The binder covers a mixed surface on peptide deformylase: an acidic stretch of helix and loop, a patch of aliphatic and aromatic side chains edged with amides, and a basic loop that runs into a glutamate on the adjoining strand. All structures and binding effects described here are computed, and none has been measured.

Target sequence: MILPIVAYGADILRSKGKEITPDYPNLAKLIEDMWETMYASNGVGLAAPQINKDIRLFVMDSAQIFENQEEDEKGKYPDEPGTKQVFINAKIKSLEGDEWAYNEGCLSIPKIREDVMRSETVTLTYVDENFVPQEKTFNGITARIILHEYDHIEGKLFIDYLKPFKRKLLGGKLEDIKKGKVRADYKMIFPK

Starting design: SRIYDAARAEMARRLRKKLPDMPEAEVEAEARRFAREVEDVGGDGGLPMMLRFFFAVLRRYRAR

Folding the sequences together gives this model.
Amino acid sequence: MILPIVAYGADILRSKGKEITPDYPNLAKLIEDMWETMYASNGVGLAAPQINKDIRLFVMDSAQIFENQEEDEKGKYPDEPGTKQVFINAKIKSLEGDEWAYNEGCLSIPKIREDVMRSETVTLTYVDENFVPQEKTFNGITARIILHEYDHIEGKLFIDYLKPFKRKLLGGKLEDIKKGKVRADYKMIFPK
Amino acid sequence: SRIYDAARAEMARRLRKKLPDMPEAEVEAEARRFAREVEDVGGDGGLPMMLRFFFAVLRRYRAR
């Protein structure tokens, strides 16, 4: 099932997600719906708060970015050929390497993209969809997607990293999104 | 604009190469949609933005 995306301004996007256990109701179906929703909206990641679930769950697929590189584009990123994974109860263990700028967008904040500085490397502890413990280190575009989605389960948005003047310049666009004055190629839920 | 024209041309080139059976009218429609997205955000998001959009077009076309 394709689920509607929760828009900027909704309270759930500012909540810290709750940890879950294997008995969370219909978890396998929820994960399936999150994958379907992510691909239908042309996303590279999706966090549960964005589909109105206040839990520590996100999915990501960086492999789609690398699948169609031309030969002269291969080798530009250290995380090639990417990965497709489910992250449950994720906690950042460490951030390493220099910060680097990457142009980010968010399904909950349509029509806005900005350069955001984040660490190049992240180590996470989490469980997969079978609740098997994982501890993995990620870099490149994969780490960038993970850090973006991790912020969602911490109640943070990529616009929080912008300098105050830049954030103020976006105020009108952000207010339009809250009011539903935006066209997206996917269904959205607007606050109020 | 130069950004619009460059984005449209590059997306059309990739689509013609990867989907040689895609009708020209559809190639141009998708390329123009990508170019508008690039213009809406005030610049391109680089190669990852291109490849994300390209993947989405391929997925939709192959599902038909």

The design is a 64-residue minibinder with three helices. Helix 1 faces the target's Glu70 and Glu73, helix 2 meets its Lys111 and Arg113, and helix 3 supplies most of the nonpolar contact. Each mutant is compared with the baseline, meaning the best design up to that point.

The first substitution is p.Leu47Ile, in helix 3, where the leucine rests against the target's Glu73. Applied to this binder, it yields a far looser predicted binder of the target. The mutant has no reliable modelled placement, so its contacts cannot be read. Isoleucine branches next to the backbone, which may suit both the helix and the local packing less well.

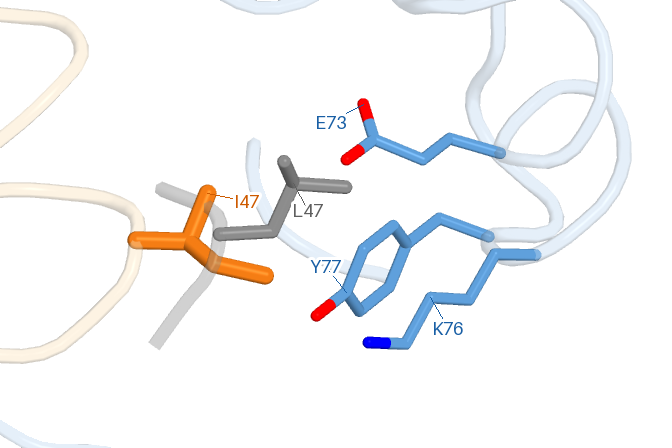
The p.Leu47Ile substitution, with the old side chain in gray, the new one in orange, and target residues Glu73, Lys76 and Tyr77 in blue. Each close-up shows one of several predicted models, with close polar atoms joined by dashes; the discussion ignores those that don't recur across predictions.

One turn along, p.Leu51Asn replaces a leucine that lies against the target's Ile65 and Gln69. It is flagged for a large predicted loss of affinity. No dependable pose emerges, and a likely reason is that a short polar amide makes a poor partner for Ile65.

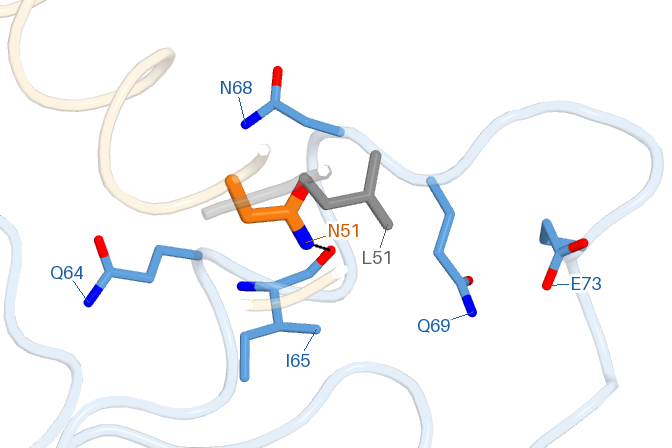
Binder substitution p.Leu51Asn with target residues Gln64, Ile65, Asn68, Gln69 and Glu73.

Also in helix 3, p.Met49Ala trims a methionine that touches the target's Arg113. When it comes to this mutant, predicted binding gets much worse. The modelled complex is too uncertain to interpret, but alanine presumably cannot reach the arginine as the long, flexible methionine does.

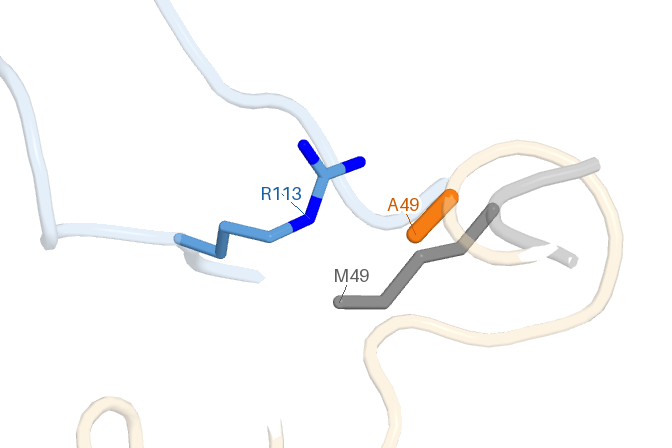
Binder substitution p.Met49Ala beside the target's Arg113.

With p.Leu47Val, a smaller side chain takes the leucine's place against the target's Glu73. The result is expected to be a far looser binder, again without a trustworthy pose. Valine and isoleucine are both beta-branched, which suggests that this position depends on leucine's shape or helix preference as well as its hydrophobicity.

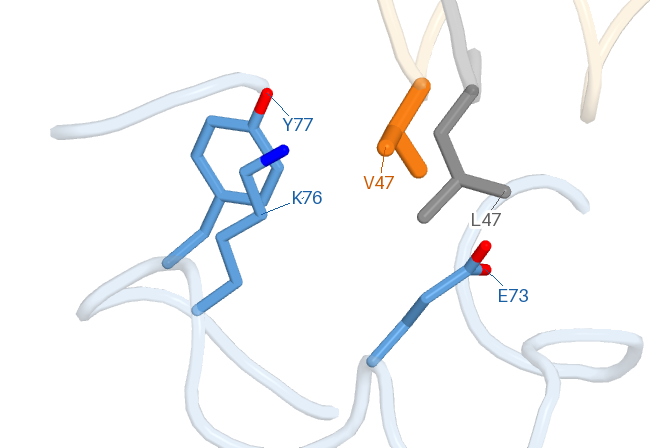
Binder substitution p.Leu47Val with target residues Glu73, Lys76 and Tyr77.

In helix 1, p.Arg14Lys exchanges an arginine that forms a salt bridge with the target's Glu73. The flag here is a large computed drop in affinity. The binder's placement becomes uncertain even though the charge is kept, so arginine's reach or its broad hydrogen-bonding guanidinium group may be what matters.

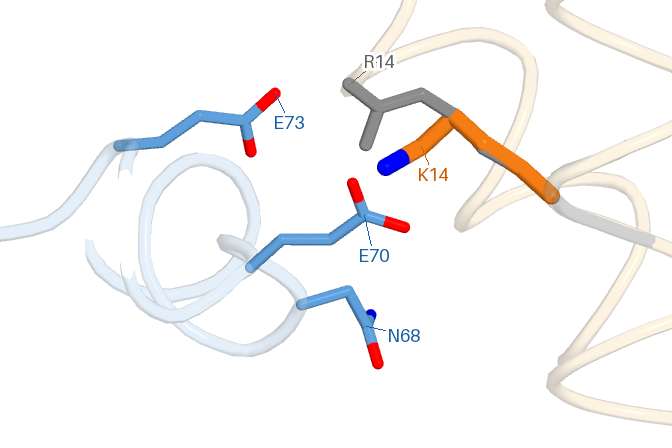
The p.Arg14Lys mutant laid onto the baseline's pose, with target residues Asn68, Glu70 and Glu73.

The p.Arg14Pro mutant puts proline in place of that same partner of Glu73. Predicted binding to the target gets far worse, and there is no credible complex to inspect. Proline cannot form the salt bridge and, lacking a backbone amide hydrogen, probably disturbs helix 1 as well.

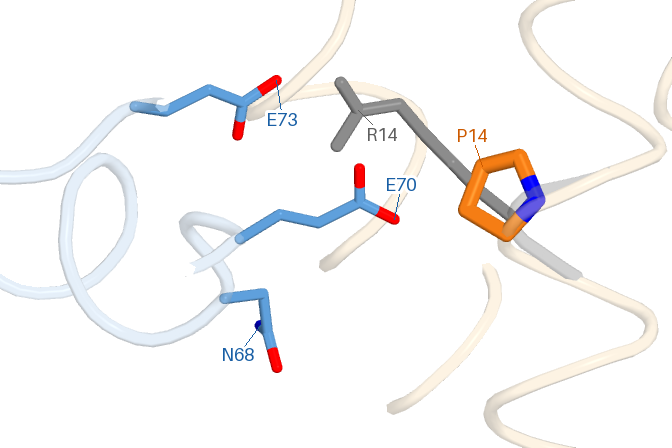
The p.Arg14Pro mutant overlaid on the baseline's pose, near the target's Asn68, Glu70 and Glu73.

Next, p.Arg14Thr swaps the bridging arginine for a short, neutral, polar residue. This yields a much weaker binder in the prediction, with no settled position on the target. Taken with lysine and proline, the result suggests that the acidic stretch calls for arginine's charge and geometry together.

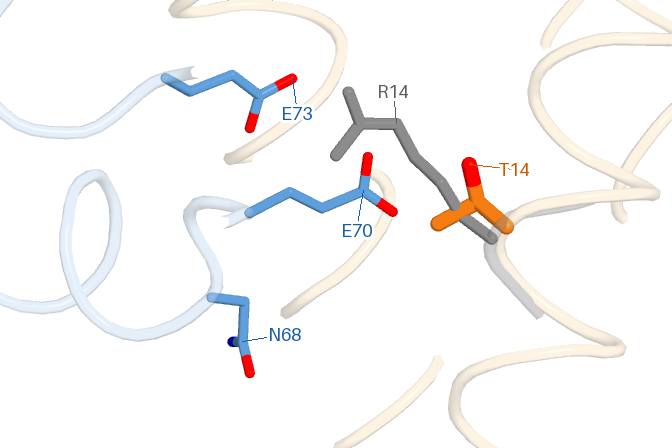
The p.Arg14Thr mutant placed on the baseline's pose, with the target's Asn68, Glu70 and Glu73.

Back in helix 3, p.Leu51His sets an imidazole ring where leucine meets the target's Ile65 and Gln69. It is flagged for a steep fall in predicted affinity, and the starting design remains the baseline. The new contacts cannot be assigned with confidence. Like asparagine, histidine is probably too polar for this spot.

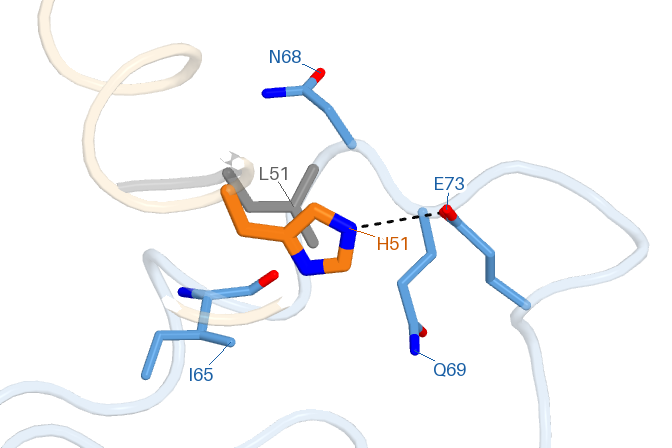
Binder substitution p.Leu51His with target residues Ile65, Asn68, Gln69 and Glu73.

In the loop before helix 3, p.Asp44Lys reverses the charge of an aspartate that has no consistent contact with the target. Here predicted binding gets far better, and the mutant becomes the baseline. Lys44 forms a salt bridge with the target's Glu114, while the binder's Arg14 gains one with Glu70. Replacing an acid with a base near Glu114 plausibly outweighs the cost of lying close to the target's positively charged Lys166.

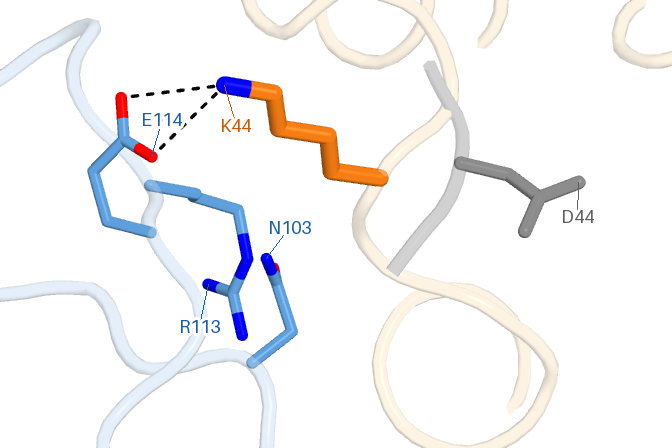
Binder substitution p.Asp44Lys with target residues Asn103, Arg113 and Glu114.

On that background, p.Phe54Leu changes a helix 3 phenylalanine that leans on the target's Asn68. It yields a tighter predicted binder and is carried forward. Leu54 keeps the contact, and the binder's Lys18 now reaches Asn68 too. The smaller side chain may let helices 1 and 3 settle more closely around this asparagine.

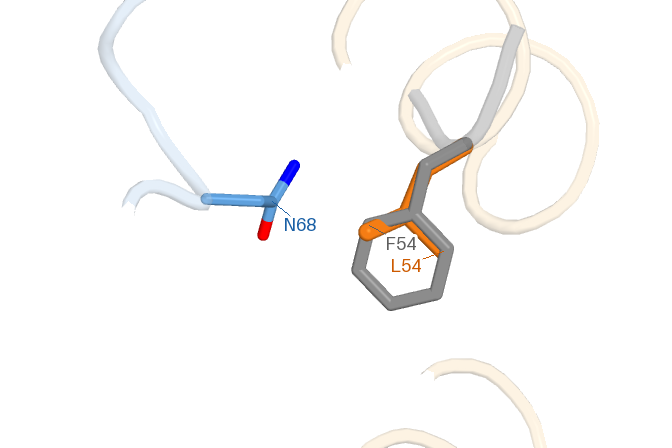
Binder substitution p.Phe54Leu beside the target's Asn68.

The p.Lys18Arg substitution alters that helix 1 lysine touching Asn68. It is flagged as making little difference to predicted affinity, so the baseline keeps lysine. Arg18 still lies against the target's Asn68 and adds a hydrogen bond to its backbone. That bond brings no evident benefit, perhaps because it merely replaces one to water.

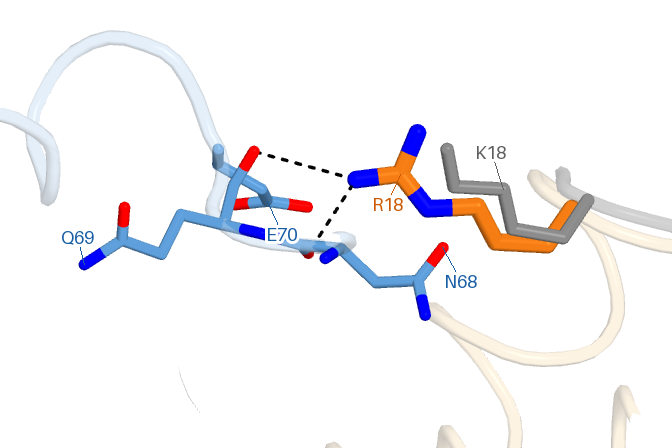
Binder substitution p.Lys18Arg with target residues Asn68, Gln69 and Glu70.

With p.Leu54Tyr, an aromatic ring returns to the position where leucine contacts the target's Asn68. Computed binding gets much worse, and the binder can no longer be placed reliably. Tyrosine is phenylalanine with an added hydroxyl, so it may crowd a site where leucine already fares better than the plain ring.

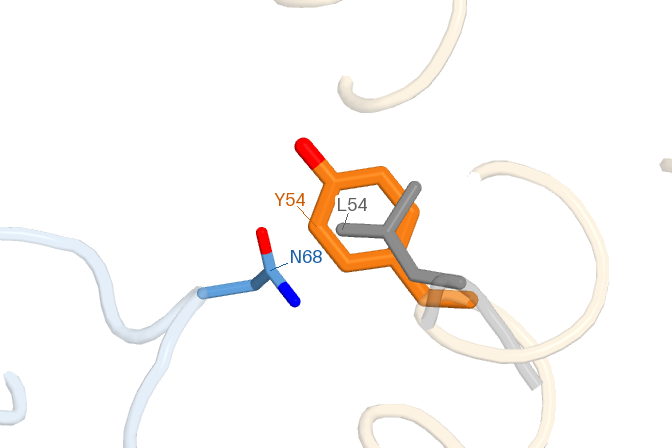
Binder substitution p.Leu54Tyr beside the target's Asn68.

The p.Arg52Val mutant replaces a helix 3 arginine that touches the target's Asn42 and Val44, hydrogen-bonds to the Asn42 backbone, and sits near the like charge of Arg113. It yields a binder predicted to be tighter, and joins p.Asp44Lys/p.Phe54Leu in the baseline. Val52 nestles against the target's Val44 and Ile65. Nonpolar packing and relief from repulsion probably repay the lost hydrogen bond, though this mutant cannot separate the two effects.

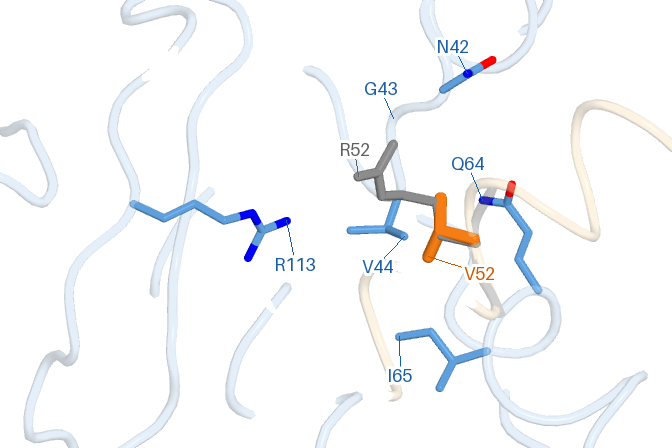
Binder substitution p.Arg52Val with target residues Asn42, Gly43, Val44, Gln64, Ile65 and Arg113.

Next door, p.Leu51Trp greatly enlarges the side chain facing the target's Ile65 and Gln69. It is flagged for a predicted loss of affinity and is not kept. Trp51 retains those partners, extends to Phe66, Glu73 and Tyr77, and hydrogen-bonds to Glu73, while the binder's Leu47 picks up the target's Lys76. However, the binder's Lys44 loses its packing against Arg113, and Val52 parts from Ile65. The bulky ring seems to gain local contact by shifting the binder away from other partners.

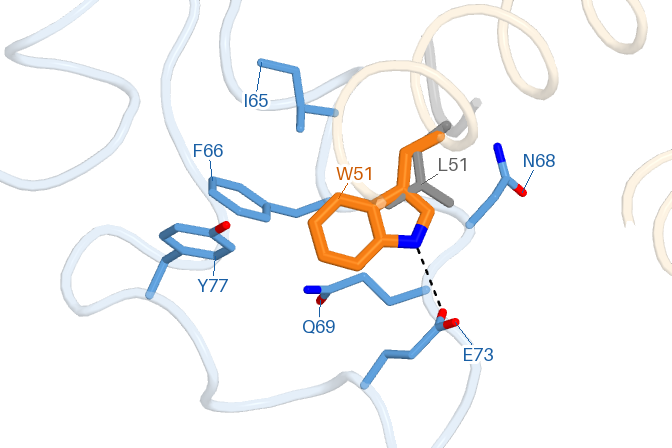
Binder substitution p.Leu51Trp with target residues Ile65, Phe66, Asn68, Gln69, Glu73 and Tyr77.

The p.Leu54Pro substitution puts proline in the middle of helix 3, in place of the leucine on the target's Asn68. Predicted binding gets far worse, and the baseline stands. Pro54 only grazes the target's Asn42 and Asn68. The binder's Lys18 gains a hydrogen bond to the backbone of Glu67, and Leu51 now touches Asn68 and bonds to it through its own backbone. Further along, the binder's Phe55 loses the target's Tyr39 and Glu67, and Ala56 loses Asn42. A proline-induced distortion of the helix would account for this pattern.

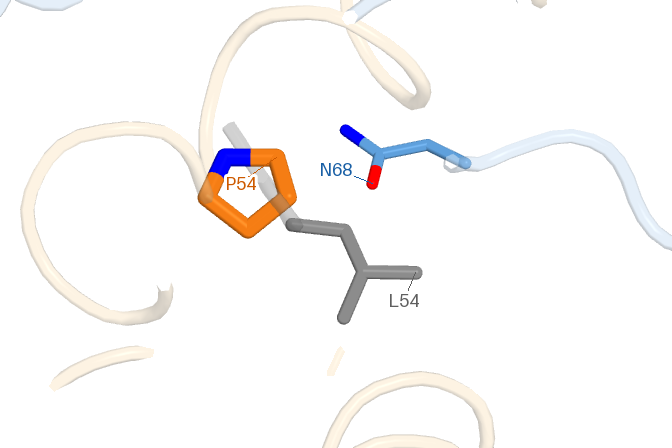
Binder substitution p.Leu54Pro beside the target's Asn68.

The best design overall is p.Asp44Lys/p.Arg52Val/p.Phe54Leu. It is predicted to bind far better than the start, and its interface is modelled with confidence.

Final sequence: SRIYDAARAEMARRLRKKLPDMPEAEVEAEARRFAREVEDVGGKGGLPMMLVFLFAVLRRYRAR

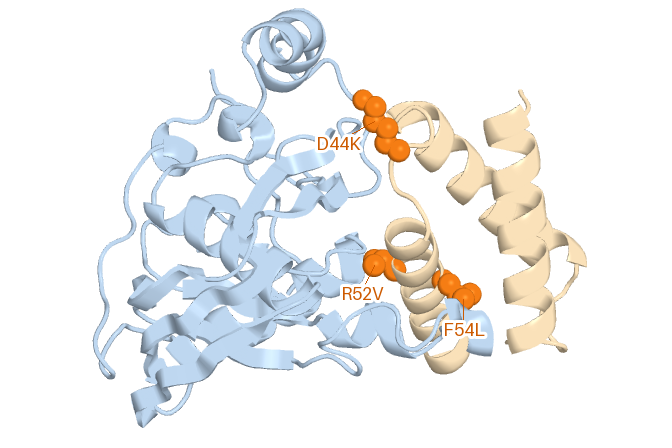
The whole final complex, with the target in pale blue, the binder in pale orange, and the side chains that differ from the start as orange spheres.

For this target, the predictions favor a helix 3 with moderately sized aliphatic side chains at its center: Leu47 against the target's Glu73, Leu51 against Ile65 and Gln69, Val52 against Val44 and Ile65, and Leu54 against Asn68. Methionine is favored over alanine at binder position 49, although its starting contact with Arg113 is not evident in the final model. The binder's Pro48, Phe55, Ala56 and Arg59 extend this face, but no mutant tests them.

Around that center, the predictions favor charges that complement the target: arginine specifically at binder position 14 for Glu70 and Glu73, and lysine at 44 for Glu114. Lysine and arginine serve about equally at 18. They argue against beta-branched residues at 47, polar or very bulky ones at 51, aromatic rings at 54, aspartate at 44, arginine at 52 near the target's Arg113, and proline at the helical positions 14 and 54. Added contacts alone do not assure better predicted binding, so the favored side chain is one that fits its own site while leaving neighboring contacts in place.